# Exploring a nanobody interface with an Algoriphagus response regulator

The target, a response regulator from Algoriphagus or one domain of it: MLPKKIIAIDDDPICILITKKLLEKSGLIGEGVSFKSFNSPREGLTHLINELSFSKGEVILILDINMPELSGFDILNEIKSEFTDNLHVFMLTSSISMAHREMANEYKLIKGYFNKPLNKESIEILKTYLSK

The starting nanobody: QVQLQESGGGLVQAGGSLRLSCAASGIISNINLLAWYRQTPGKQRERIAIILKSGLIAYVDSVKGRFTISRDDAKNTMYLQMNSLIPEDTAVYYCNLKRDRGGIKEEFWGRGTQVTVSS

This is the structural model for those sequences.
């Protein structure tokens, strides 16, 4: 049985804490599903590349858009051409913009585009990718 | 159309070093990823080191700190410097190139070079 992982990359540590608590409360983190988070976009990208390059299993990436040095889209551009199998990306943002939504539509690996914080509906969508 | 050829393998004592080369011929454009893999008999081929198009480099934990992947674009050659070798590193080593030309994804493999580490 291959493990499943949730990776969150968000430069705001409060947003990471809220996301983790919501996932725990909803039962999404536990046996067979681990959670790891990064408030440095570069450290998060490094970890993500290692995970996708050398580990097996499914990855759910919860990814903030606006971060210093590397945006969420910059991170996706590093991985989109090569690491699309068993990767499901959910963009999580403080405010939805038409420009960012249109950019997100160009990425097949993006499975959801949500406002912060995760709500009941977005959590149910995440559950469908974890129960496969 | 793209051909990859490894060289530099051989027999080495534990603790020793080898440098593998992977020479590419043909039209080498639009590279997404360069990688080294290794395979021991009876096991599946294992990716151990990569260079992404952006220049980002990653290693599997078992070789991190001992192996160094690099490339020389002028010579169309990728390298794997292998230091502090242990018997568990004994394998056939393969180079791998992936490219994407207008959405058409292609993957190329070398024929492999044997590395044997004696105790």

The target site combines a helical surface, including L45, I49, N50, S53, F54 and E78, with a loop from K80 to F83. Numbering is sequential along each chain, rather than by an antibody scheme. Every structure and every gain, loss or tie below is computed, not measured.

## I50V/L56I/D100I

What do two CDR2 replacements and an uncharged CDR3 residue do?

Prediction: The mutant scores about level with the start. V50 keeps the contact with target F54, I56 trades target L45 and E78 for I49, and I100 reaches target S81. The starting design stays.

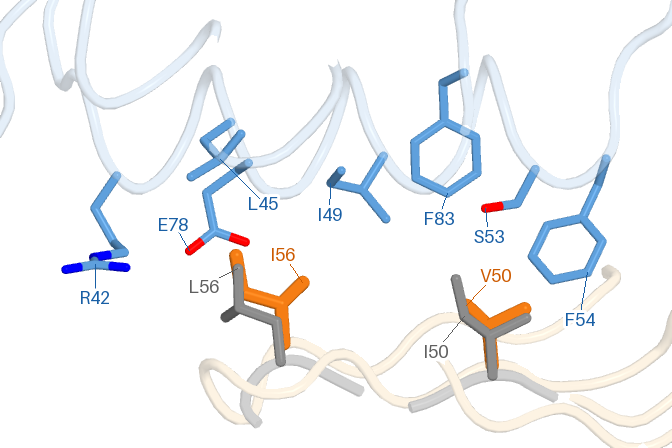
L56I and I50V near target L45, I49 and F54, with old side chains gray, new ones orange and target residues blue. Dashes in these pictures mark polar contacts in a single prediction; the text counts only contacts that most of the models share.

## L56I/A58G/D100I

What if A58G accompanies L56I and D100I instead?

Prediction: Binding is predicted to strengthen. I56 keeps target L45 and E78 while adding I49. G58 only grazes target N50 and F54, and the neighboring Y59 backbone gains a hydrogen bond to that asparagine. Removing a methyl group may let the backbone approach more closely. This mutant becomes the current lead.

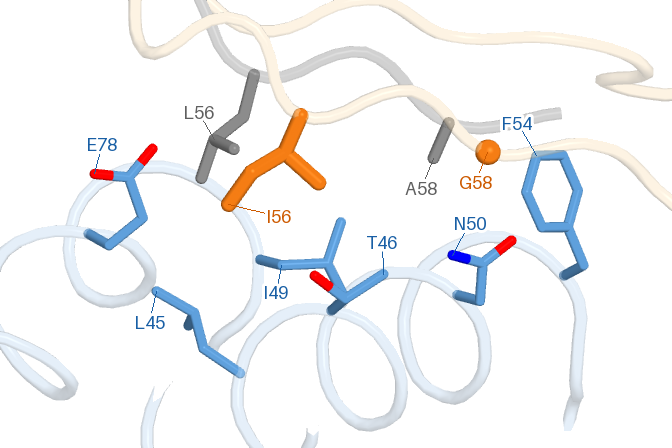
L56I and A58G with target L45, I49, N50 and F54.

## L33A/S54M/I57W

How does a smaller CDR1 residue combine with bulkier CDR2 residues?

Prediction: The mutant ranks lower than the current lead. A33 gives up most of leucine's contact with target E82 and F83. M54 touches target L70 but loses serine's hydrogen bond to target E78. A backbone bond from W57 to target N50 apparently cannot compensate.

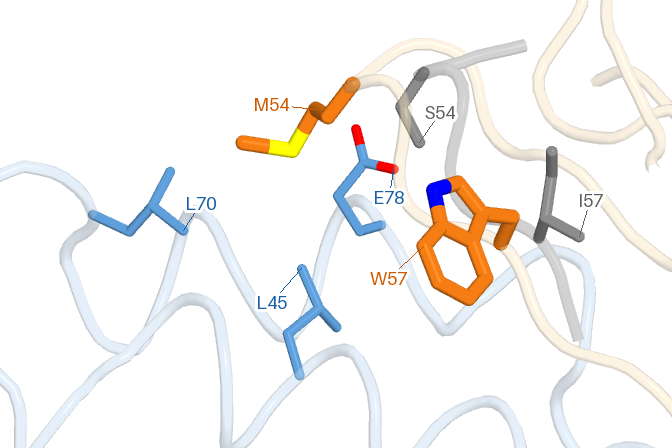
S54M and I57W with target L45, L70 and E78.

## N30D/I50V/I57P

Does an acid in CDR1 suit valine and proline in CDR2?

Prediction: By the model, this mutant is more likely to bind, and it becomes the lead. V50 lies against target S53 as well as F54, and binder N32 gains a hydrogen bond to the target N77 backbone. D30 makes no lasting contact. P57 only skims the helix but may stiffen CDR2.

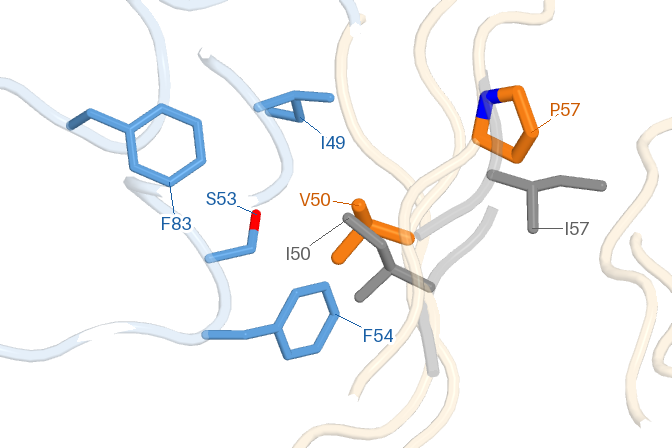
I50V and I57P near target I49, S53 and F54.

## L34I/G55R

What happens with replacements at two positions lacking steady target contact?

Prediction: The pair is computed to be favorable and is carried forward. Neither new side chain engages the target steadily, though binder L33 now meets target I49. The effect may be indirect, as the contacts explain little.

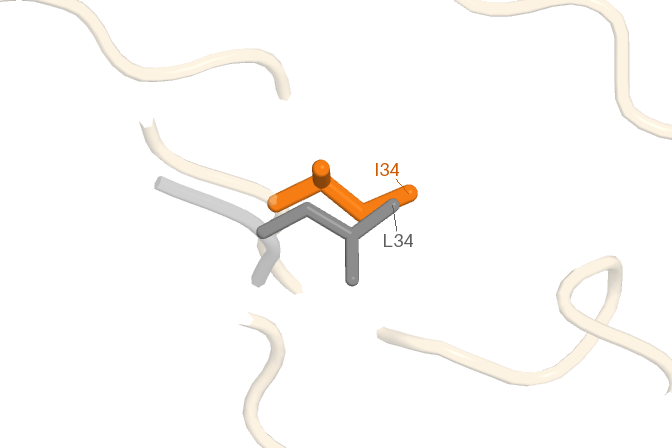
L34I, with no target residue close enough to draw.

## N32D/L52K/K53H

How does the interface respond to rearranged charges?

Prediction: The mutant scores far below the lead. D32 swaps the bond to target N77 for one to S81, and sits near the like-charged target E82. K52 bonds to the target E78 backbone but loses leucine's contact with L45, while H53 loses its hold on E78. Repulsion and poorer packing probably both contribute.

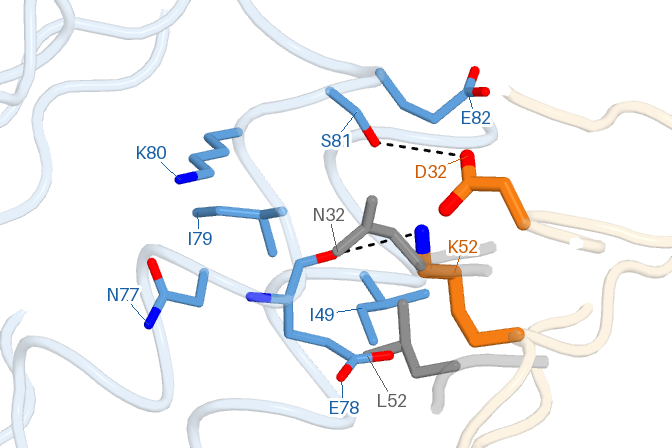
L52K and N32D near target I49, N77, E78 and E82.

## S54G/G58R

Can CDR2 drop one side chain and add another?

Prediction: Binding is predicted to weaken sharply, and no reliable pose emerges. Glycine lacks the hydroxyl that S54 offers target E78, and arginine may crowd the target helix near N50.

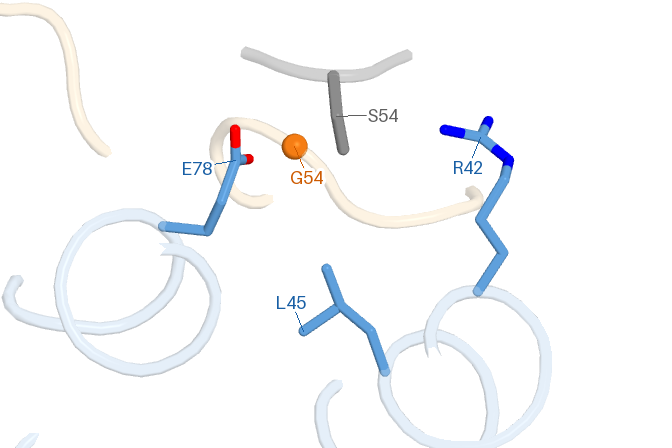
S54G overlaid on the lead's pose, near target R42, L45 and E78.

## L33I/Y59F/K98Y

What follows when an isomer swap joins two aromatic replacements?

Prediction: This mutant ranks far lower. Y98 touches target E82 but cannot form lysine's salt bridge, and binder R47 loses its bridge to the same glutamate. I33 trades target I49 for F83, while F59 preserves the backbone bond to target N50. Lost charge pairing is a plausible cause.

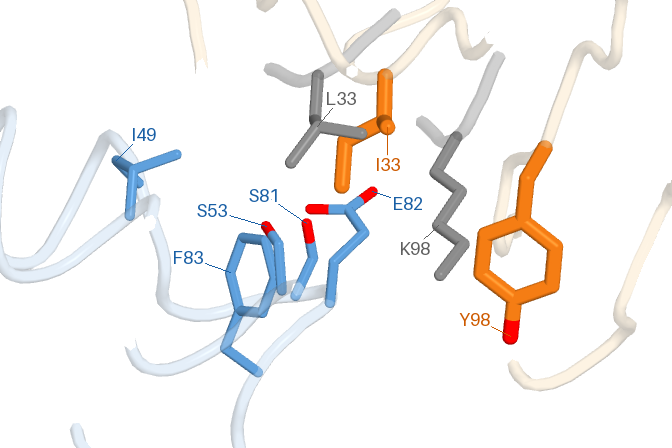
L33I and K98Y near target I49, S81, E82 and F83.

## S54V/G58D/Y59L

Do valine, aspartate and leucine suit CDR2?

Prediction: The model finds binding much less likely and cannot place the nanobody with confidence. Valine has no hydroxyl for target E78, and aspartate puts charge where G58 approaches the target helix. The role of L59 is unclear.

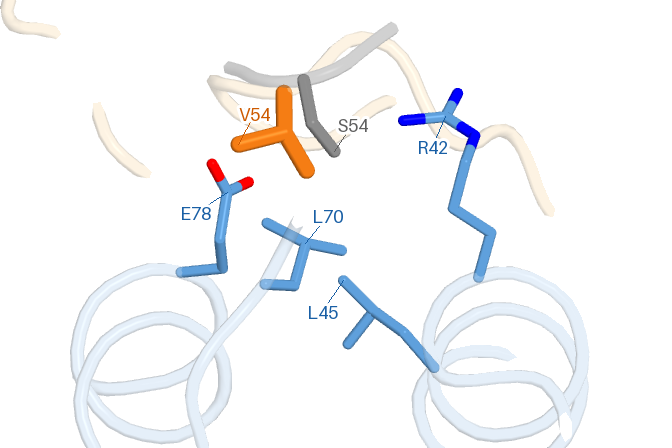
S54V overlaid on the lead's pose, near target L45, L70 and E78.

## K53R/S54G/I100L

How do two conservative replacements fare alongside glycine at 54?

Prediction: The combination is computed to be strongly unfavorable. Binder positions 53 and 54 lose their hydrogen bonds to target E78, and L100 only brushes the loop where isoleucine rests on target K80 and S81. Binder R55 gains a salt bridge to E78, apparently a poor substitute.

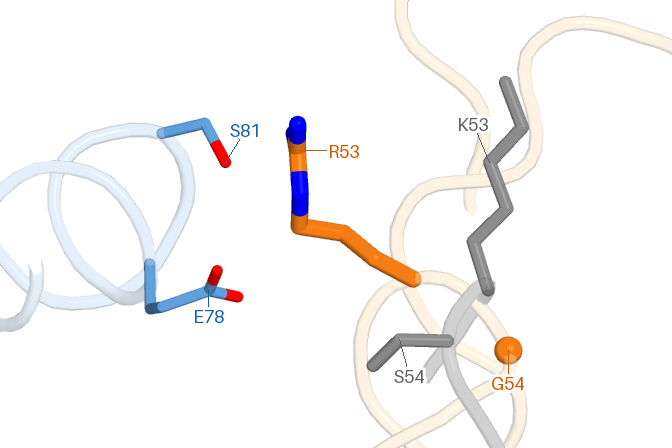
S54G and K53R near target E78 and S81, with the old binder overlaid on the new pose.

## R55G/G58R/I100N

What if glycine and arginine change places, with asparagine at 100?

Prediction: The mutant falls far below the lead in score, with no dependable pose. Binder S54 is retained this time, which strengthens the suspicion that arginine fits badly at 58. Losing R55 or the I100 contacts could also matter.

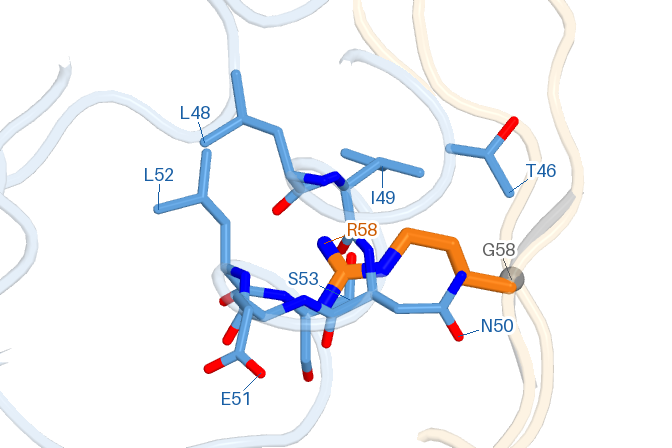
G58R overlaid on the lead's pose, beside target T46, I49 and N50.

## L52N/K53R/I100L

What does a polar residue at 52 bring, together with R53 and L100?

Prediction: Binding is predicted to weaken. N52 hydrogen-bonds to the side chain and backbone of target E78 but abandons target L45 and I49. R53 makes no steady contact, and L100 again just grazes target S81. The new bonds seem not to repay the lost packing.

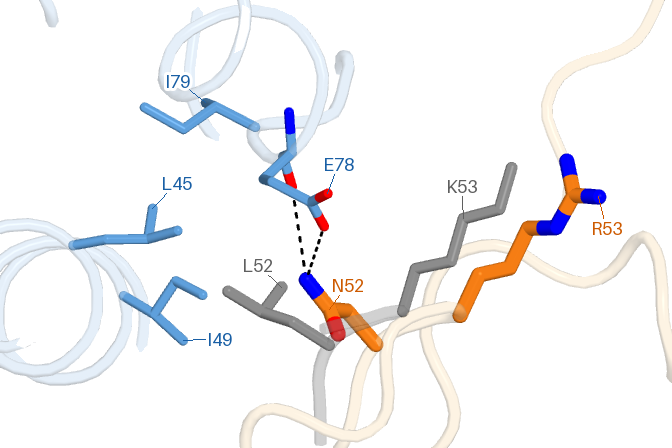
L52N and K53R near target L45, I49 and E78.

## G58I/I100F

Does extra hydrophobic bulk suit these positions?

Prediction: The mutant ranks much lower. F100 keeps target K80 and S81, and I58 reaches target T46 and I49. However, binder R47 leaves target F54, V50 leaves target S53, and N32 loses its bond to target N77. This suggests that added bulk shifts the nanobody.

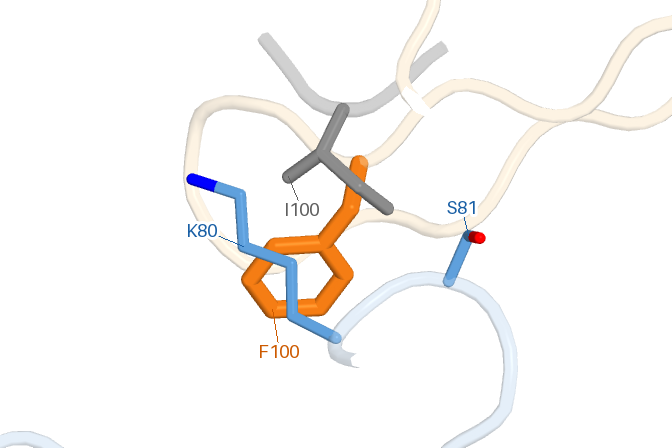
I100F beside target K80 and S81.

## I56T/G58W/K98H

How do threonine, tryptophan and histidine perform together?

Prediction: Binding is far less likely by the model, and the pose is uncertain. Threonine offers less nonpolar surface to target L45, tryptophan probably crowds the target helix, and mostly neutral histidine is a weaker partner for target E82.

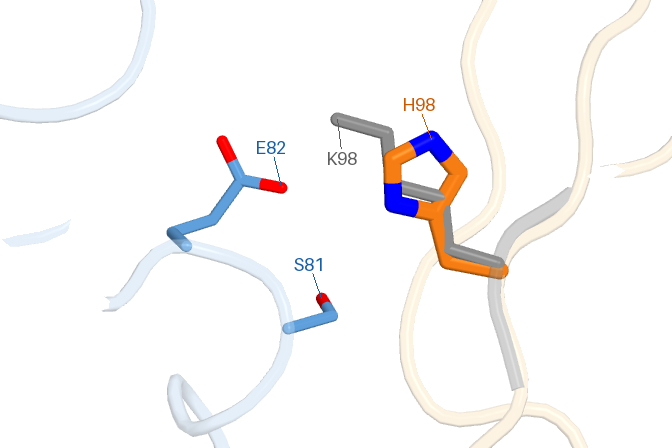
K98H overlaid on the lead's pose, near target S81 and E82.

## L33G/L52P

Can glycine and proline stand in for two leucines?

Prediction: The pair is computed to be highly unfavorable, giving no trustworthy pose. Both leucines rest on target I49 in the lead, so replacing them probably strips that patch of cover. Proline may also distort CDR2.

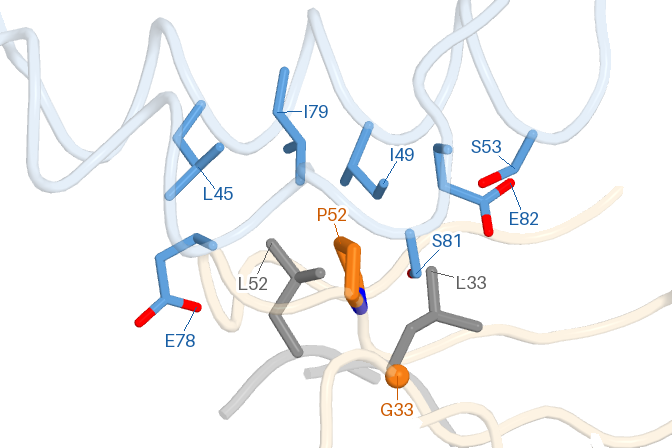
L52P and L33G overlaid on the lead's pose, near target L45, I49 and E82.

## S54R/Y59T

What about arginine facing target E78, with threonine at 59?

Prediction: This mutant scores far below the lead and has no convincing pose. Despite its complementary charge, arginine may be too long to reproduce serine's close bonds to target E78. Y59 bonds through its backbone, so threonine's effect is harder to judge.

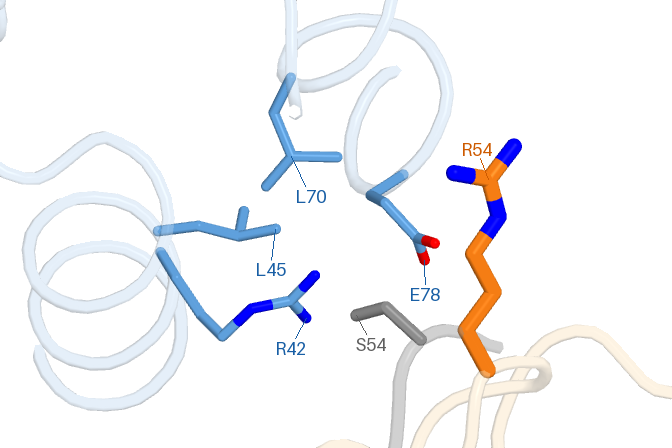
S54R near target R42, L45, L70 and E78.

## What this target wants

The best design carries N30D/L34I/I50V/G55R/L56I/I57P/A58G/D100I. It ranks far higher than the start, with a confidently modelled interface.

Its sequence: QVQLQESGGGLVQAGGSLRLSCAASGIISDINLIAWYRQTPGKQRERIAVILKSRIPGYVDSVKGRFTISRDDAKNTMYLQMNSLIPEDTAVYYCNLKRIRGGIKEEFWGRGTQVTVSS

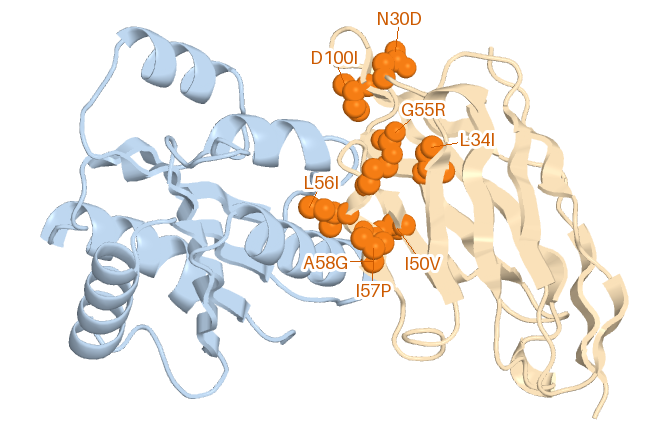
The final complex, with the target pale blue, the binder pale orange and changed side chains as orange spheres.

Replacements always came in groups, so individual preferences are inferences. The predictions favor aliphatic side chains along the target helix: binder L33 and L52 on I49, L52 and I56 on L45, and V50 and V60 on F54. Binder I100 covers target K80 and S81.

Around that packing, they favor binder S54 and the K53 backbone bonding to target E78, with positively charged R47 and K98 pairing with target E82. Binder N32 and the Y59 backbone add hydrogen bonds to target N77 and N50.

They also favor glycine at binder position 58, where every mutant with a residue larger than alanine ranks far lower. The changes to avoid, by the model, are bulk at 58, replacing S54, L33, L52 or K98, and placing an acid near target E82.